# Fitting a minibinder to a fibroblast growth factor

The surface covered here belongs to a mammalian fibroblast growth factor. It runs from an exposed strand near the N-terminus to a neighbouring patch of strands and loops, where hydrophobic and charged side chains mingle. A 69-residue minibinder lays its first strand along the exposed one and sets two helices against the adjoining surface.

Target sequence: MLVYPAVINRTMGTIALACNDMTPEQMATNVNCSSPERHTRSYDYMEGGDIRVRRLFCRTQWYLRIDKRGKVKGTQEMKNSYNIMEIRTVAVGIVAIKGVESEYYLAMNKEGKLYAKKECNEDCNFKELILENHYNTYASAKWTHSGGEMFVALNQKGVPVRGKKTKKEQKTAHFLPMAIT

Starting binder: MRYAYLFISFPDDGRRLRYRVRFSARARLVAARLVLQLLAADVSEWREIIEAYAEQYSDNPNFRVEPLN

Predicted structure:
Amino acid sequence: MLVYPAVINRTMGTIALACNDMTPEQMATNVNCSSPERHTRSYDYMEGGDIRVRRLFCRTQWYLRIDKRGKVKGTQEMKNSYNIMEIRTVAVGIVAIKGVESEYYLAMNKEGKLYAKKECNEDCNFKELILENHYNTYASAKWTHSGGEMFVALNQKGVPVRGKKTKKEQKTAHFLPMAIT
Amino acid sequence: MRYAYLFISFPDDGRRLRYRVRFSARARLVAARLVLQLLAADVSEWREIIEAYAEQYSDNPNFRVEPLN
């Protein structure tokens, strides 16, 4: 059992891993506790990843939406079927976001423009950070700019914000994943 | 099925928060991300981070965060 202690202001945190004494890095790279005989990697083969189906609700009061024409924008209509997203883990801390109805993947180009694609490329990879306030941020895993990371964001009018104008702390970049009920 | 155990101790009042992260091979990357995020964060943030993961994966059969109390 591998133990990771942390201490601040006498509060102590401990992480104990019970399977095969794996380090966190080995968890991310090791497919299982035994050596598999072949290593096949593709986007369709995301072993160790999982899937959530959610509506992504921005703190600006807009749901992220990808329509059948691949247009990315916000809507205030909660029950719009274009708001339903499949969020699939593709690497440690990296997700792909797919509109279930539209079948488009959310993407960001190197200029920070949000768009959508039917077939994933690296533009579809986002760093997901689950914040302590239970909102998430989504930053391009591929692209940054001189001011730092570029985030998925919707402004007060539900319009996508260019990634070069985003910051992690802005409510425009904060999304609450809501269960489909 | 695989497990990670998360403990938060408050020495001033003797309280201890205990969580079990239960995950299948399909969710090992999620478990790894949680652990790495905790190690990078101040321990004062741990409870809310753990509970955010518990909430966001509450309907997932492959990943559970369970209080052990």

All structures and outcomes here are computed, with binding judged from models of the complex and never measured. Each variant is made from, and compared with, the working design, meaning the best one so far.

## The two helices

Under L39->I/Q56->L, predicted binding is far worse. Binder L39, in helix 1, lies against target Y4 and I15. Q56, in helix 2, touches target I130 and P177 and hydrogen-bonds with R54, H134 and N136. The variant has no reliable placement on the target. Leucine's lack of a polar tip may matter, but either substitution could be responsible.

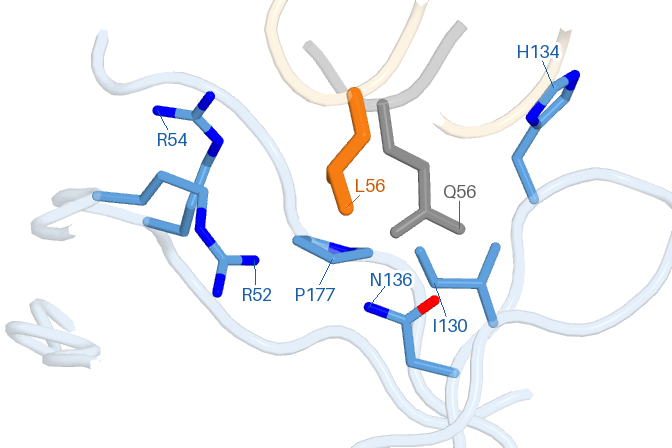
Q56->L near target R54, I130, H134 and N136, with the old side chain gray, the new one orange and target residues blue. Here and below, any dashes link polar atoms that lie close in one sampled model; some don't hold up in repeat predictions, and the text doesn't count them.

Basically, L29->P/Q56->R pushes predicted binding sharply downward. L29 normally rests on target A28, T89 and A91, and the model again finds no convincing arrangement. Proline could disrupt helix 1, while arginine at 56 would bring positive charge toward target R52 and R54.

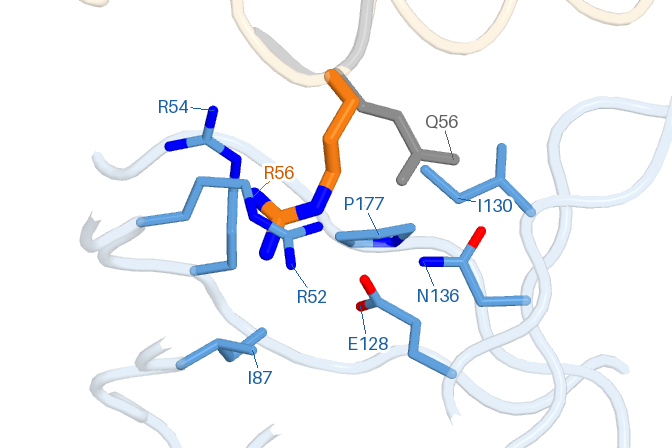
Q56->R laid onto the earlier design's pose, near target R52, R54, I130 and N136.

A52->Q: modelled binding deteriorates greatly. This helix 2 alanine sits against target H134, and replacing it is enough to leave the docking uncertain. There is probably little room for a longer side chain.

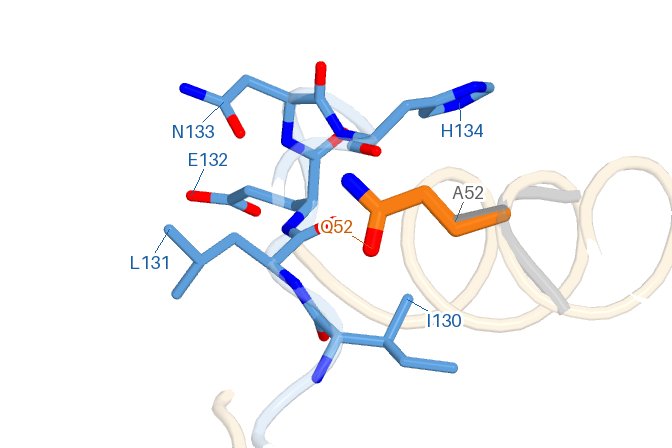
A52->Q laid onto the earlier design's pose, beside target I130, E132 and H134.

Introduced into the binder, R33->N/E55->L gives a lower predicted affinity. In helix 1, N33 keeps arginine's contact with target V92 and G93 and adds a hydrogen bond to the G93 backbone. In helix 2, L55 touches target H134 but cannot hydrogen-bond to it as glutamate does. The strand pairing also slips, so the cause is hard to assign.

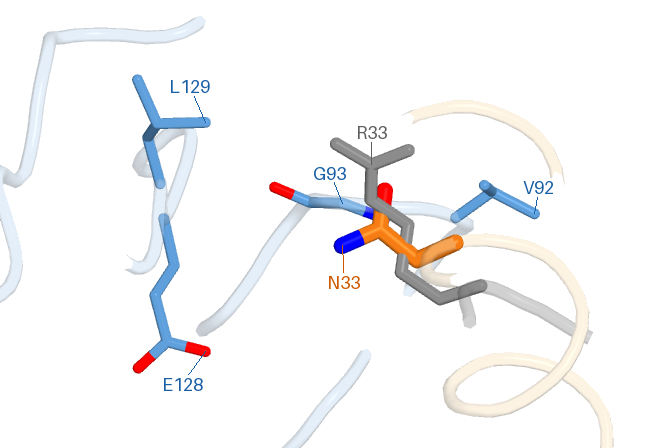
R33->N with target V92, G93, E128 and L129.

Under Y5->R/Q56->I, binding is expected to be much weaker, and no dependable complex emerges. Y5 belongs to the binder's first strand and pairs with target A16 through its backbone, which arginine could do in principle. Isoleucine gives up the side-chain hydrogen bonds of Q56, a plausible cost, though the two effects cannot be separated.

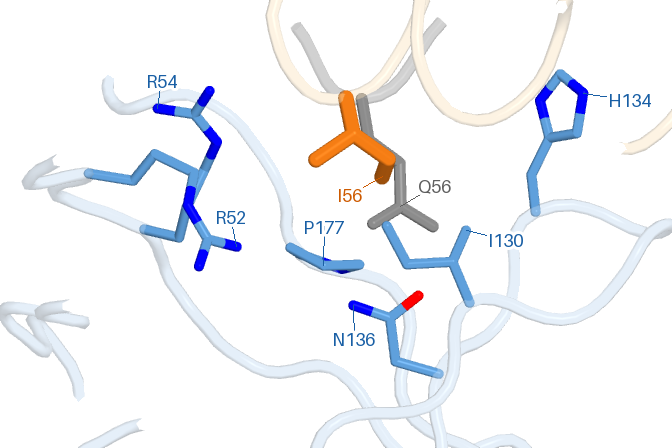
Q56->I near target R54, I130, H134 and N136.

A52->F/E55->Q drives predicted binding steeply down. Both original residues meet target H134, and the variant cannot be placed with confidence. A bulky ring at 52 fits the suspicion of crowding, although Q55 may contribute.

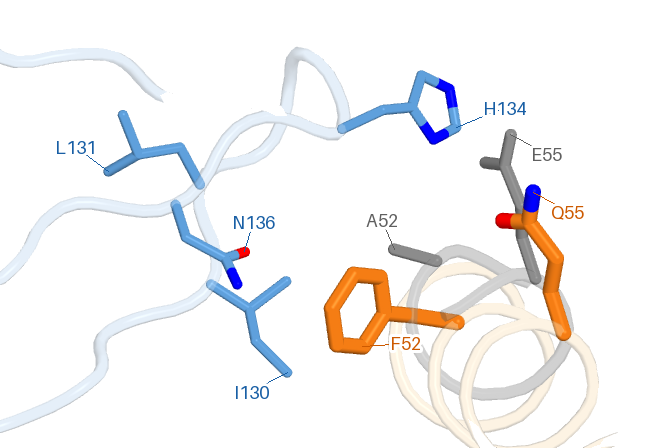
A52->F/E55->Q with target I130, L131, H134 and N136.

A25->S/Y57->N: computed binding falls below that of the working design. Loop position 25 makes no lasting target contact as either residue. Y57, in helix 2, leans on target R52 and hydrogen-bonds to it, whereas the shorter asparagine loses touch, which probably explains the decline. The binder also moves and its strand pairing slides.

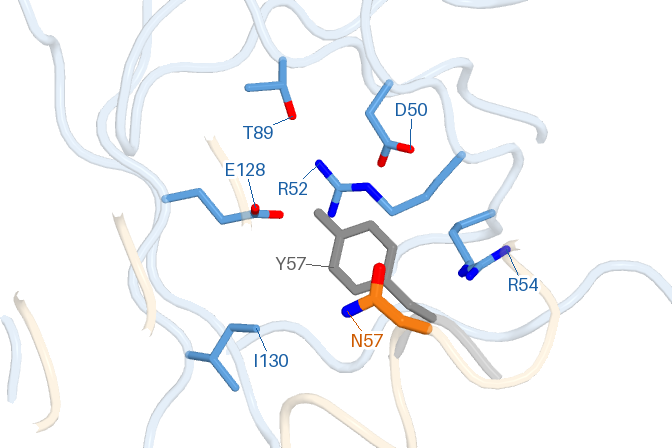
Y57->N near target D50, R52 and R54.

Introduced alone, L36->T leaves predicted affinity about the same. This helix 1 leucine rests on target P24, while threonine only grazes V92. Binder R28 also loses its hydrogen bonds to the backbone of target M27 and A28, so these contacts appear dispensable. The starting sequence remains the working design.

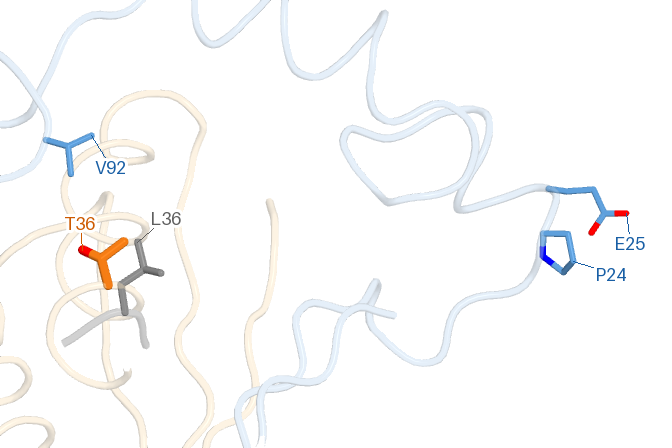
L36->T with target P24, E25 and V92.

## The loops around the site

Under E45->R, predicted binding is better. The glutamate in helix 2 sits close to target E132, a loop residue of the same charge. Arginine lies against E132 and forms a salt bridge, so repulsion presumably gives way to attraction. Binder R26 also gains hydrogen bonds to the backbone of target G49 and D50, though it comes near positively charged R88. R45 joins the working design.

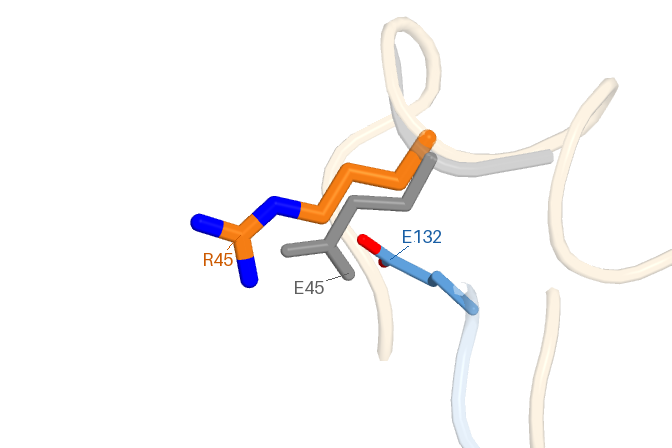
E45->R beside target E132.

S9->T/N60->D moves predicted binding downward. In the first strand, S9 pairs with the backbone of target M12, which T9 only brushes. Loop residue N60 hydrogen-bonds to target D50, and aspartate turns that into a meeting of negative charges. The salt bridge from binder D12 to target R10 also disappears. Either substitution could carry the cost.

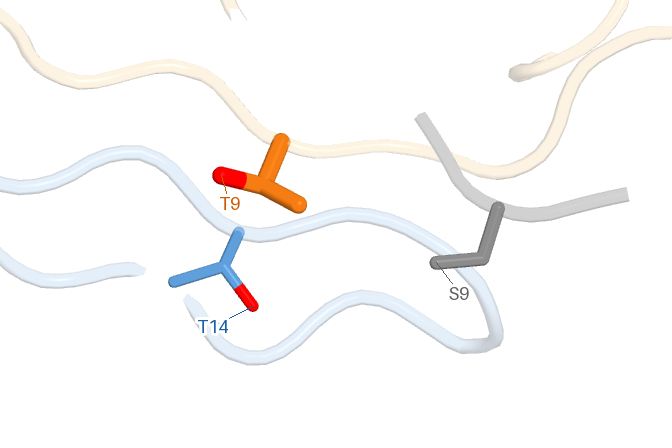
S9->T near target T14, with the old binder laid onto the new pose.

S9->T/L36->R: modelled binding deteriorates severely. This time T9 keeps the pairing with target M12. R36 leaves target P24 for A28 and V92, hydrogen-bonding to the A28 backbone. Binder R33 shifts off V92 into a salt bridge with target E128, but also approaches target R52, and binder R26 loses hold of target G49. This rearrangement may be costly, though neither substitution is isolated.

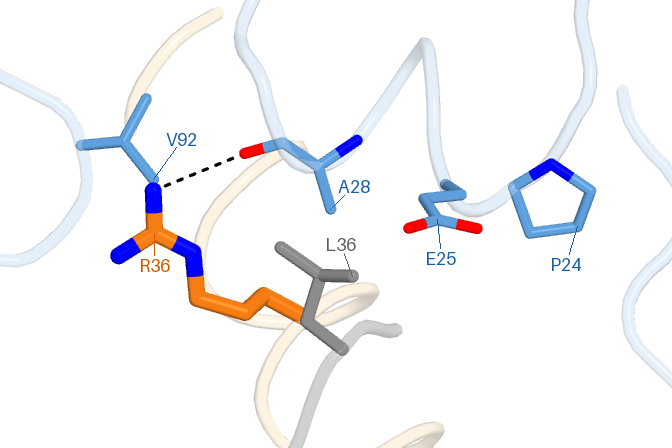
L36->R with target P24, E25, A28 and V92.

Introduced by itself, R33->N reduces predicted affinity. Asparagine still touches target V92 and G93, so the local contacts do not explain the loss. Further away, binder R26 gives up its hydrogen bond to target G49 and binder V43 leaves target I8. R33 stays.

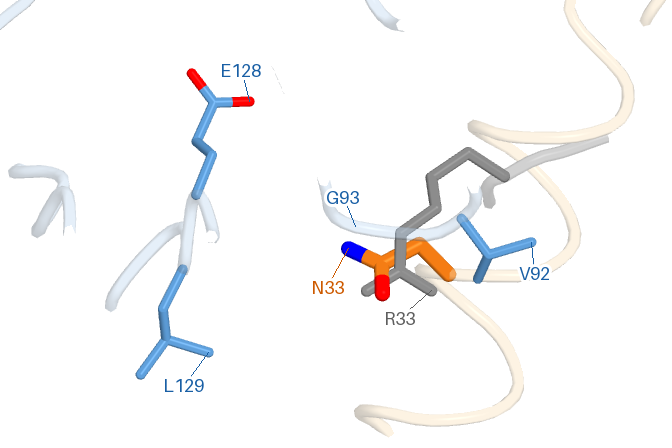
R33->N beside target V92 and G93, with E128 and L129 nearby.

## The paired strand and helix 2

Under Y3->F/Q56->N, binding is predicted to improve. Position 3, in the loop before the first strand, changes backbone partner from target A18 to N20. The strand slides with it, so binder Y5 pairs with target A18 and L6 lies against L17. A similar slide accompanies R33->N/E55->L and A25->S/Y57->N, so it is no guarantee of a gain.

N56 lets go of target H134 and P177, keeps R54, I130 and N136, and adds a hydrogen bond to R52. A shorter amide seems able to serve this polar patch. Both substitutions are carried forward.

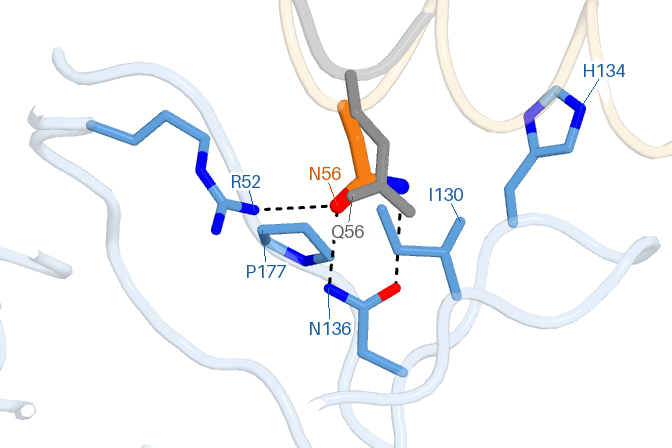
Q56->N among target R52, I130, H134, N136 and P177.

The reversal F3->Y pushes predicted binding down. With N56 still present, position 3 returns to target A18 and the strand resumes its earlier pairing. Phenylalanine therefore contributes in this background, perhaps by favoring the shifted alignment, though backbone contacts do not reveal why a hydroxyl matters. F3 stays.

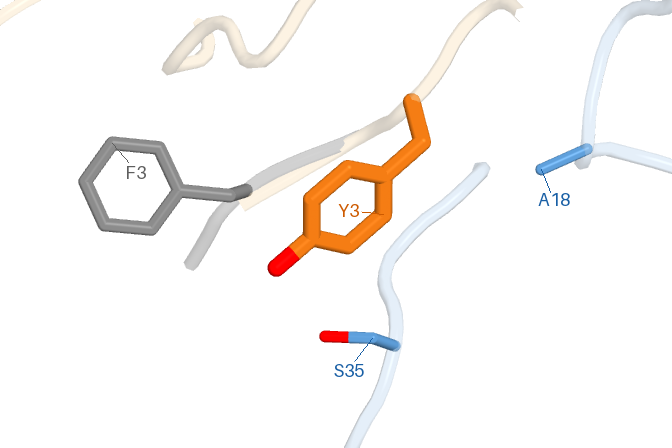
F3->Y near target A18 and S35, with the old binder laid onto the new pose.

A32->Q/A52->I: computed binding drops far below that of the working design. Helix 1 position 32 touches target V92 as either residue. I52 meets target I130 in place of alanine's partners, E132 and H134. Like glutamine and phenylalanine, isoleucine may be too large here, although Q32 could share the blame.

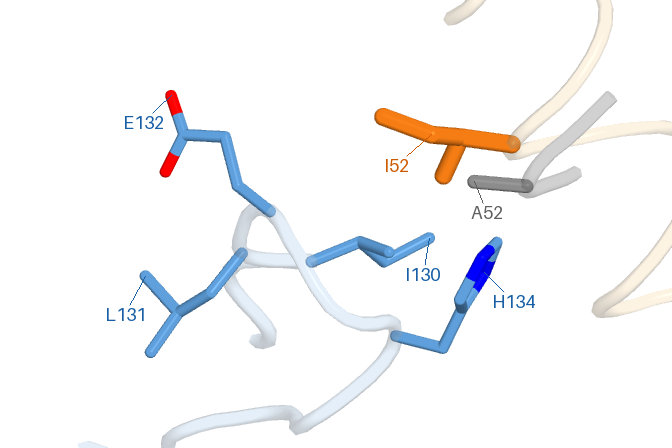
A52->I with target I130, L131, E132 and H134.

Introduced together, E48->D/N60->S give an essentially unchanged predicted affinity. In helix 2, D48 keeps a negative charge against target E132, while S60 preserves the hydrogen bond to target D50. The chemistry at both sites is conserved, which probably explains the result. Neither substitution is kept.

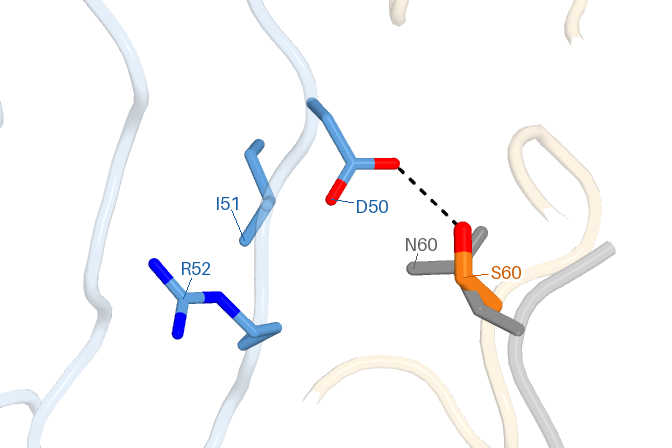
N60->S with target D50, I51 and R52.

Under F3->W, predicted binding is about the same. Tryptophan retains the backbone hydrogen bond to target N20, suggesting that the position has room for a larger ring. The working design keeps F3.

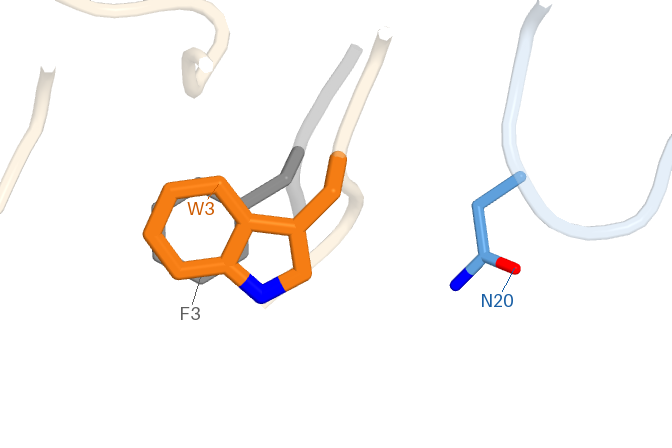
F3->W beside target N20.

Basically, E48->R/E55->A pushes predicted binding upward. R48 replaces a like-charge contact with a salt bridge to target E132, as R45 does. E55 by now touches target H134 without hydrogen-bonding, and alanine keeps that contact. The charge reversal is the likelier cause, by analogy with position 45, but it is not tested alone. Both substitutions are kept.

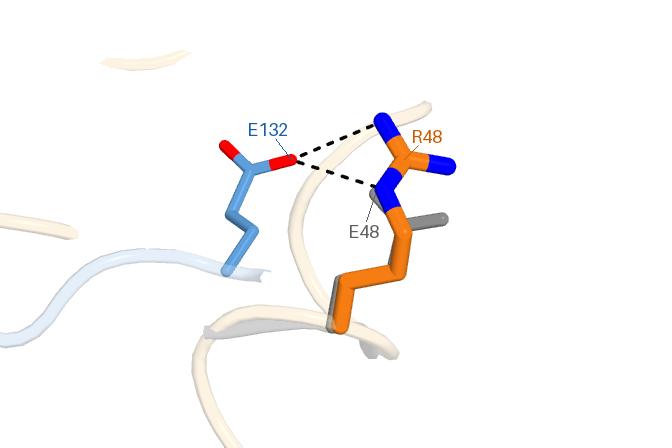
E48->R beside target E132.

## The whole interface

The best design carries Y3->F/E45->R/E48->R/E55->A/Q56->N. It is predicted to bind far better than the starting design, and its interface is modelled with confidence.

Final binder: MRFAYLFISFPDDGRRLRYRVRFSARARLVAARLVLQLLAADVSRWRRIIEAYAANYSDNPNFRVEPLN

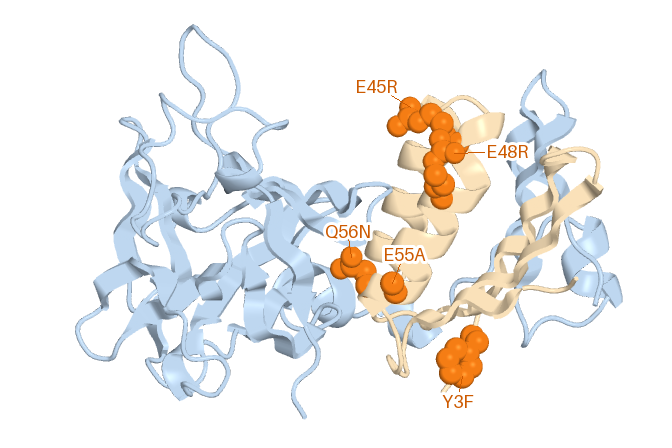
The final complex, with the target pale blue, the binder pale orange and side chains that differ from the start as orange spheres.

The predictions favor a binder whose Y5, F7 and S9 pair through the backbone with target A18, A16 and T14, preceded by phenylalanine or tryptophan at 3. Hydrophobic side chains at binder positions 8, 35, 38, 39 and 46 cover target I15, while L29, A32 and R33 meet target V92.

Along helix 2, the models prefer arginine at 45 and 48 facing target E132, and alanine at 52 against target H134. They also favor designs with an amide at 56 near target N136, tyrosine at 57 against target R52, and a neutral hydrogen-bonding residue at 60 for target D50.

The predictions argue against acidic residues facing target E132 or D50, larger side chains at binder position 52, and asparagine at 33. Leucine, isoleucine or arginine at 56, threonine at 9, proline at 29 and arginine at 36 also look best avoided, although each appears only alongside another substitution.